Nanobody variants against a Nostocales beta-lactamase hydrolase-like protein

The target was the phosphatase-like domain-containing beta-lactamase hydrolase-like protein from Nostocales.

Target sequence: MHTIKKINNDLSICGQIDPEELKQLADEGYKSVLNLRSPDEQGFQDSEELDIQLLGLQYAHLPTKITEINPQIALQIFQKITELPKPTLIHCDSAVRAIAMVLMYIATKQGMCLEEAFKQAENLGLLENFVNVKS

Starting nanobody, numbered sequentially along the chain: QVQLQESGGGLVQAGGSLRLSCTYSGQSSNFNITGWFRQAPGKERETVATIIDDDEFTQYADAVKGRFTISRDNAKDTVYLEMNSLKPEDTAVYYCASLTVYGNPLRYLNWGQGTQVTVSS

The predicted pose of the binder on its target:
């Protein structure tokens, strides 16, 4: 079971959700899911959109490679986060893209300019292309 | 304010091992992002490894994958970088840095002072 991390009352993040655990999202009161994975990633779950919609949740899919994230793409993701009914779960493969986008979103909403938000996220390595190892 | 202190650096022969420690003081948090970084002379600082909250979410640079392991011991407020099969190109000052989701999450970046790792051939 992937660990869901609640960032605030509106936003949570996780890695790839196992199909048998999708029902838990509805039980925990989530209203929407934003998937950042590209369909060509190994382990992409083709049935996820349908499964989530059958649970009565809104689903959005913005395929985003971490090496392609730039200010324009970040603003598109931020706009989608703003639009989706809350609470929203944002996920990718290992949660790192999701964490980066959610932290930058919150920081910019609190007054940090987008350039500074990118600089800080890059300083922590959240915007670099890494191979994640689960143990 | 969180303060970070790195330790465990030193001189080691190629193929050797070192364990770096990054100890926190001044703050407790339920959600933390900690990274190990390095900077060799004349080069830009680069990310080595990150750990997000616990060891379930770890990332590694390609150059260290399979050789380095990042881990966290919450009881000791410490993040470790276990470095094995060291190479001369791993020679650098190693830094840790942390972020907590306390207040503005990106505003509380904290950096340690650095610890030198030197790998001789």
């Amino acid at each position: 079971m992937h660990t869901i991390k609640k960032i605030n009352n509106d936003l949570s993040i996780c890695g790839q959700i196992d199909p048998e655990e999708l029902k838990q999202l509805a039980d925990e009161g989530y209203k929407s899911v934003l998937n950042l994975r590209s369909p060509d990633e190994q382990g992409f779950q083709d049935s996820e959109e349908l499964d989530i919609q059958l649970l009565g949740l809104q689903y959005a899919h913005l395929p985003t490679k971490i090496t392609e994230i730039n200010p324009q793409i970040a603003l598109q993701i931020f706009q989608k986060i703003t639009e989706l009914p809350k609470p929203t779960l944002i996920h990718c493969d290992s949660a790192v893209r999701a964490i980066a986008m959610v932290l930058m979103y919150i920081a910019t909403k609190q007054g940090m300019c987008l350039e500074e938000a990118f600089k800080q996220a890059e300083n922590l390595g959240l915007l670099e292309n890494f191979v994640n190892v689960k143990s | 304010q969180v303060q970070l202190q790195e330790s465990g650096g030193g001189l080691v022969q190629a193929g050797g091992s070192l364990r770096l420690s990054c100890t926190y003081s001044g703050q407790s948090s339920n959600f933390n992002i900690t990274g190990w970084f390095r900077q060799a002379p004349g080069k830009e600082r680069e990310t080595v490894a990150t750990i997000i909250d616990d060891d379930e979410f770890t990332q590694y640079a390609d150059a260290v994958k399979g050789r380095f392991t990042i881990s966290r011991d919450n009881a000791k407020d410490t993040v470790y970088l276990e470095m094995n099969s060291l190479k001369p190109e791993d020679t650098a000052v190693y830094y840790c840095a942390s972020l907590t989701v306390y207040g503005n999450p990106l505003r509380y970046l904290n950096w340690g002072q650095g610890t030198q790792v030197t790998v001789s051939s």

All structures and binding outcomes here were computed from models of the complex, not measured.

The first variant combined I52V and D53N in CDR2. Binder I52 had packed against target V96 and I99, and D53 had formed a salt bridge with target K5. Predicted affinity roughly matched the starting design, which remained the baseline. V52 kept only target I99, and the neutral N53 merely grazed K5. New contacts elsewhere, including binder T50 against target L124, may have offset these losses.

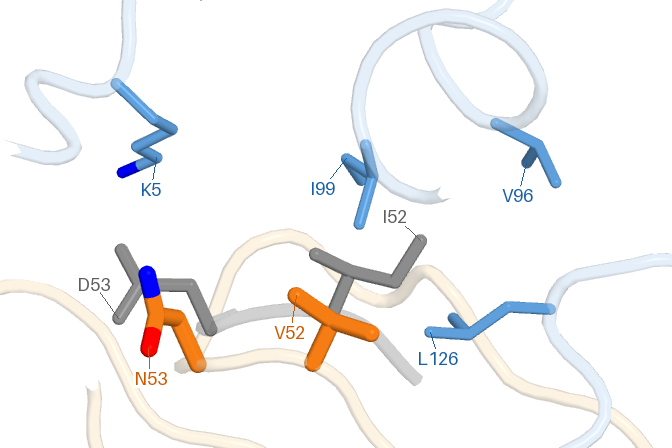
I52V and D53N beside target K5, V96 and I99, with old side chains gray, new ones orange and target residues blue. The close-ups each come from a single predicted structure, whose polar contacts are dashed; some don't hold up in repeat predictions, and the text doesn't count them.

P105R changed a CDR3 proline that had rested on target L103 and I106. Predicted binding went up, and this became the baseline. R105 only brushed target Q110, so its own contacts did not explain the gain. Removing the rigid proline may have let the loop resettle, since binder V101 now reached target I7 and binder L106 reached target I106.

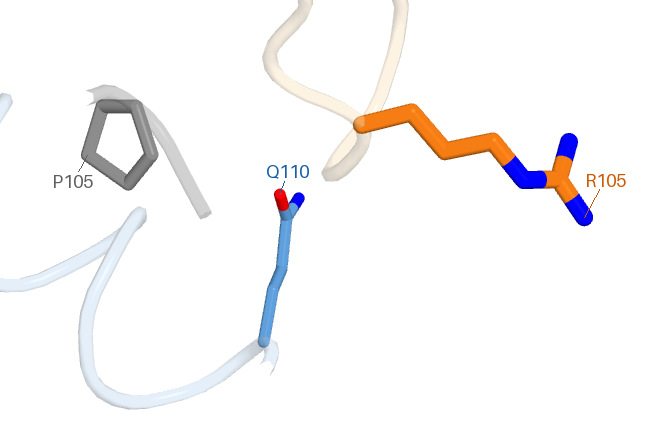
P105R near target Q110, with the old binder laid onto the new pose.

Next came L106I in CDR3. The leucine had touched target L103, I106 and A107, with a backbone hydrogen bond to Q110. The model indicated improved binding, and the change was carried forward. The isoleucine kept all of these except L103. The contacts offered no clear reason for the improvement.

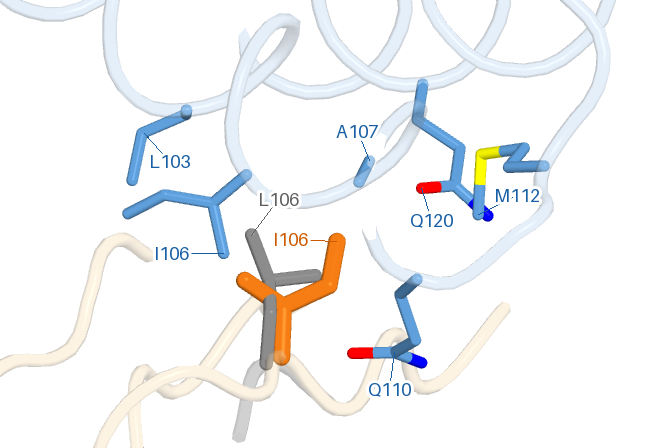
L106I among target L103, I106, A107 and Q110.

G103E placed an acidic side chain on a CDR3 glycine that had just grazed target N8. Predicted affinity decreased relative to the baseline, and the change was dropped. E103 found no lasting partner on the target. The loop may have needed glycine's flexibility, or the unpaired charge may have been a cost.

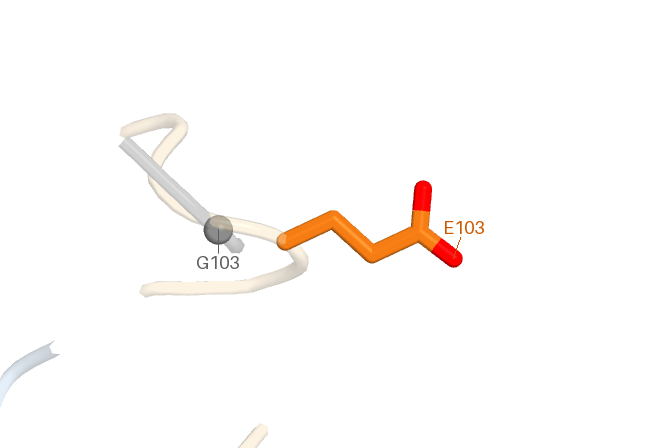
G103E, with no target residue close enough to be drawn.

L99I changed a CDR3 leucine lying against target L103 and L124. Modelled binding went down, so the leucine stayed. The isoleucine touched the same two residues, but binder I33 lost target L124, I52 lost target L126, and Y108 lost a hydrogen bond to target N123. The altered shape probably disturbed the surrounding packing.

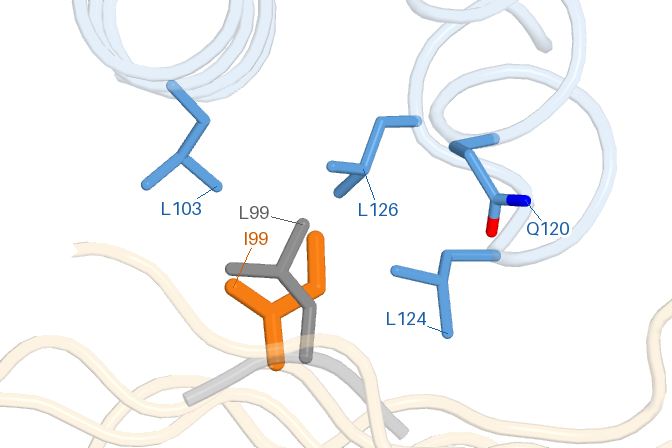
L99I beside target L103, L124 and L126.

Q59R in CDR2 was paired with L99V in CDR3. Q59 had packed on target V96 and F130 and hydrogen-bonded to the G125 backbone, while L99 had touched target L103 and L124. The model gave improved binding, and both changes entered the baseline. R59 kept the glutamine's contacts and added hydrogen bonds to target N132 and the E128 backbone, as suits a long side chain with several donors. The smaller V99 touched only L124, and binder F31 and I106 gained contact with target L103. Either change, or both, could have produced the gain.

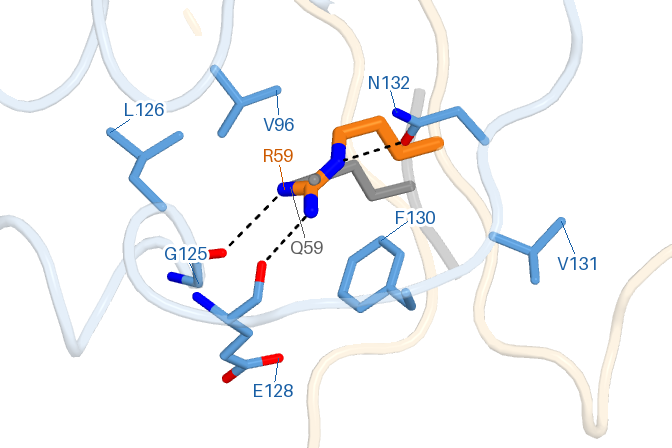
Q59R among target V96, G125, E128, F130 and N132.

S28I in CDR1 and R107N in CDR3 replaced two residues that had no persistent contact with the target. Predicted affinity was about level with the baseline, and neither change was kept. The new side chains did not engage the target either, which probably explained why such different chemistry mattered so little.

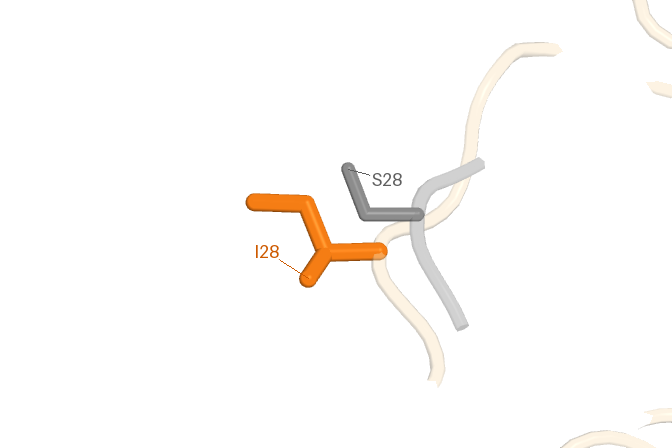
S28I, with no target residue close enough to be drawn.

Y108F removed the hydroxyl from a CDR3 tyrosine packed against target M112, Q120 and L124. Computed binding stayed put, and the baseline kept its tyrosine. F108 held all three contacts and added target A107, while binder R45 lost a hydrogen bond to target N123. The ring appeared to matter more than the hydroxyl.

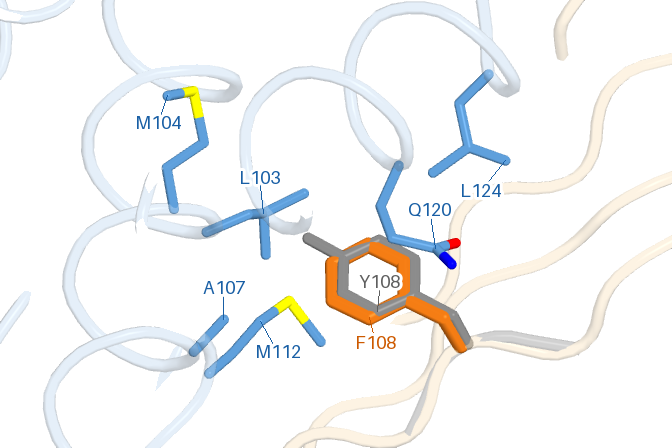
Y108F among target A107, M112, Q120 and L124.

V101A shortened a CDR3 valine that had packed on I7, in a strand of the target. The model indicated impaired binding, and the valine was retained. A101 hardly reached I7, and the bond from binder R45 to target N123 was lost. A single methyl group was probably too small to cover this hydrophobic spot.

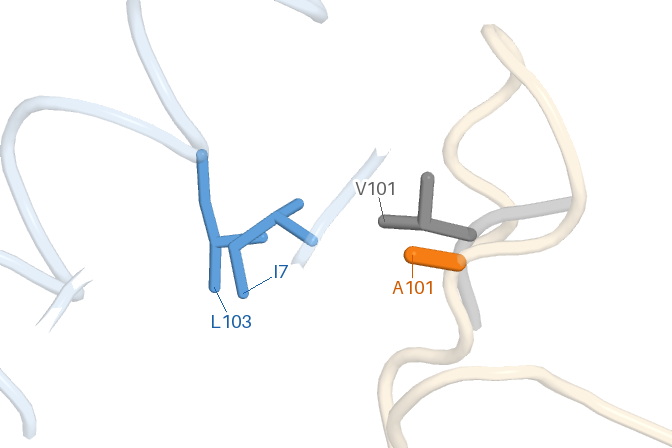
V101A near target I7 and L103.

T58N in CDR2 came with V101T in CDR3. T58 had only skimmed target V133, and V101 had rested on target I7. Predicted affinity fell far below the baseline, and both were discarded. N58 made a backbone-to-backbone hydrogen bond with V133, but T101 only grazed target I7 and L103. Binder F31 also lost target L103, and F37 lost target L124. A hydroxyl in a nonpolar spot was a plausible cause, though the two changes were not separated.

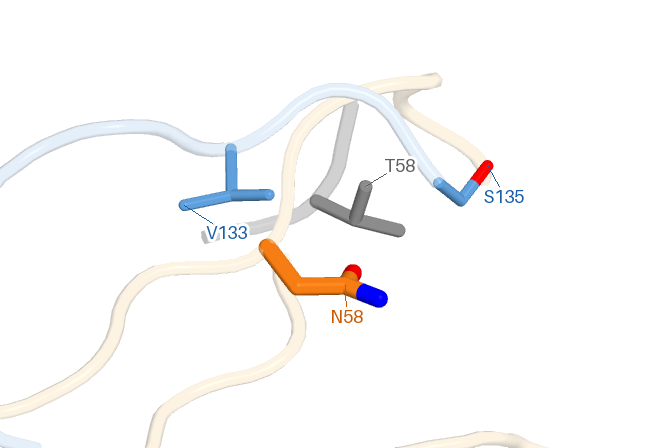
T58N beside target V133 and S135.

V99M lengthened the CDR3 residue that had touched target L124. Modelled binding went down sharply, so V99 stayed. The methionine reached both L103 and L124 of the target, and binder I33 gained the same pair, but binder F31 lost L103. The longer side chain may have crowded out the aromatic ring, so that added contacts came with a poorer fit.

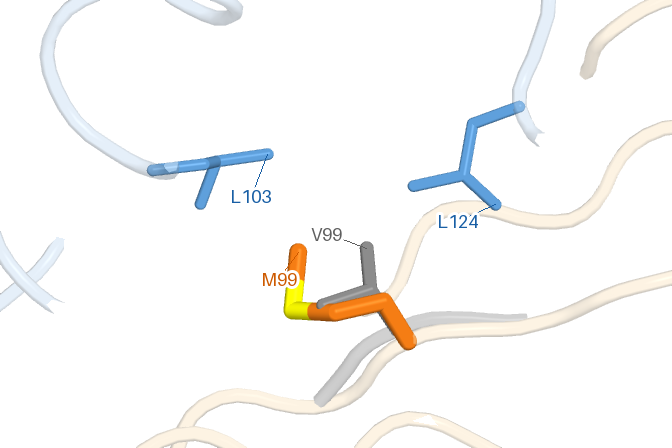
V99M against target L103 and L124.

V101P and Y108F were combined in CDR3, where the valine had touched target I7 and the tyrosine target M112, Q120 and L124. The model showed severely impaired binding, and the pair was set aside. F108 packed as it had on its own, whereas P101 scarcely touched I7. Binder F31 and F37 again lost target L103 and L124, respectively. Since Y108F alone had been neutral, the proline was the likely cause, perhaps by constraining the loop as well as loosening the I7 contact.

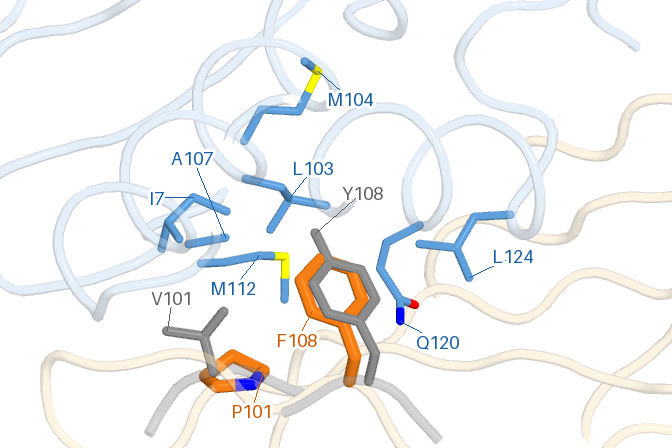
V101P and Y108F with target I7, L103, A107, M112, Q120 and L124.

R59Y in CDR2 was tried with Y108H in CDR3. R59 had packed on target V96 and F130 and bonded to G125, E128 and N132, while Y108 had covered target M112, Q120 and L124. Predicted affinity decreased, and the baseline stood. Y59 packed on target S94, V96, N132 and K134, trading the arginine's three hydrogen bonds for one to the S94 backbone. The smaller, more polar H108 kept only Q120. Both losses could have contributed.

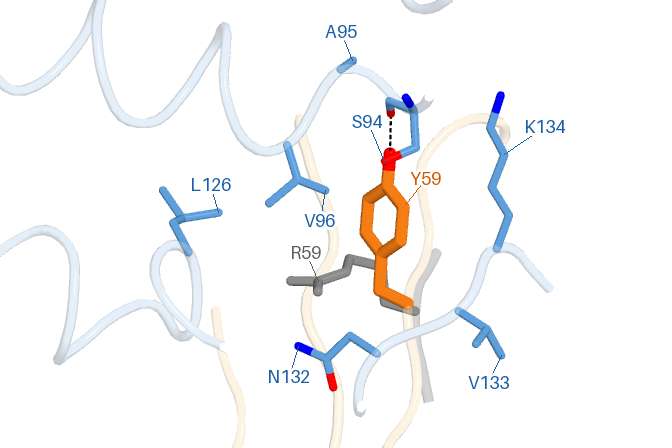
R59Y among target S94, V96, N132 and K134.

T58P in CDR2 and R105I in CDR3 replaced residues that had lightly touched target V133 and Q110, respectively. Computed binding went down, and neither was adopted. P58 had no stable contact, and I105 still only brushed Q110. Binder D53 lost its packing and salt bridge with target K5, possibly because the proline reshaped CDR2, although an effect of R105I could not be excluded.

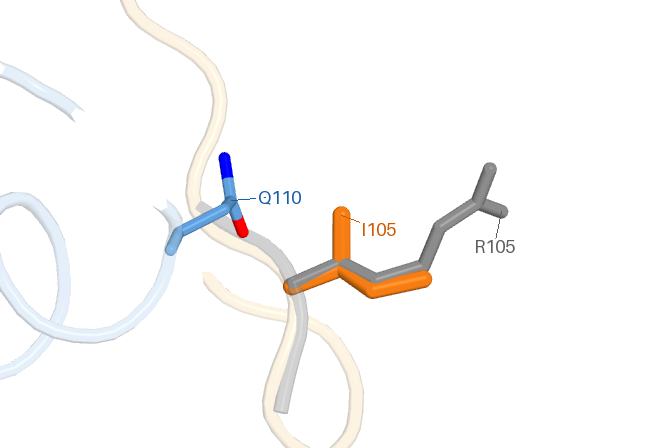
R105I near target Q110.

I106L restored the original CDR3 leucine. The isoleucine had packed on target L103, I106 and A107, with a backbone hydrogen bond to Q110. The model showed essentially unaltered binding, and the isoleucine stayed. L106 lost A107 but kept the rest. Isoleucine's earlier advantage therefore seemed to depend on the surrounding sequence, which had since acquired R59 and V99.

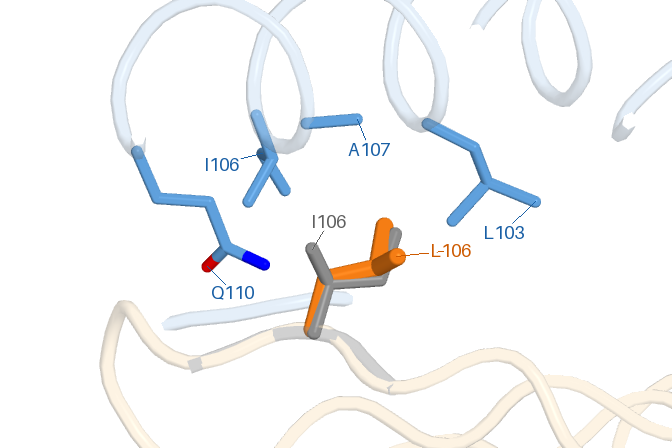
I106L among target L103, I106, A107 and Q110.

The best design overall carried Q59R, L99V, P105R and L106I. It was predicted to bind far better than the starting nanobody, with a confidently modelled interface.

Final sequence: QVQLQESGGGLVQAGGSLRLSCTYSGQSSNFNITGWFRQAPGKERETVATIIDDDEFTRYADAVKGRFTISRDNAKDTVYLEMNSLKPEDTAVYYCASVTVYGNRIRYLNWGQGTQVTVSS

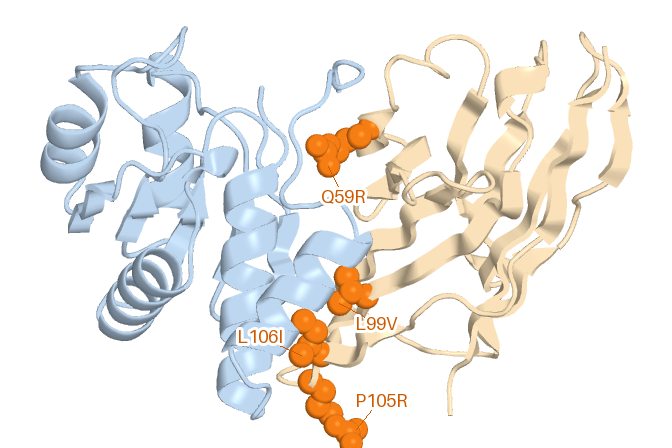
The whole final complex, with the target pale blue, the binder pale orange and side chains that differ from the start as orange spheres.

The predictions favored closely fitted hydrophobic side chains over the target's helices and the strand residue I7. On the binder, that meant a compact valine at 99 against target L124, valine at 101 against target I7, and isoleucine or leucine at 106 against target L103 and I106. Position 108 suited tyrosine or phenylalanine, spanning target M112, Q120 and L124. Binder F31 on target I7 and L103, and framework F37 on target N123 and L124, supported this core, and all three large drops in predicted binding coincided with F31 leaving L103.

Around the core, the models favored arginine at binder 59, adopted together with V99, to bond with the target loop from G125 to N132. Arginine was preferred to proline at 105, despite making little contact. Binder D53 and D54 paired with target K5, though D53 appeared replaceable in the one variant that changed it, and positions 28 and 107 seemed tolerant. The predictions argued against methionine at 99, isoleucine in place of leucine there, alanine or proline at 101, and glutamate at 103. Threonine at 101, asparagine or proline at 58, tyrosine at 59, isoleucine at 105 and histidine at 108 were also disfavored, but less certainly, as each was seen only alongside another change.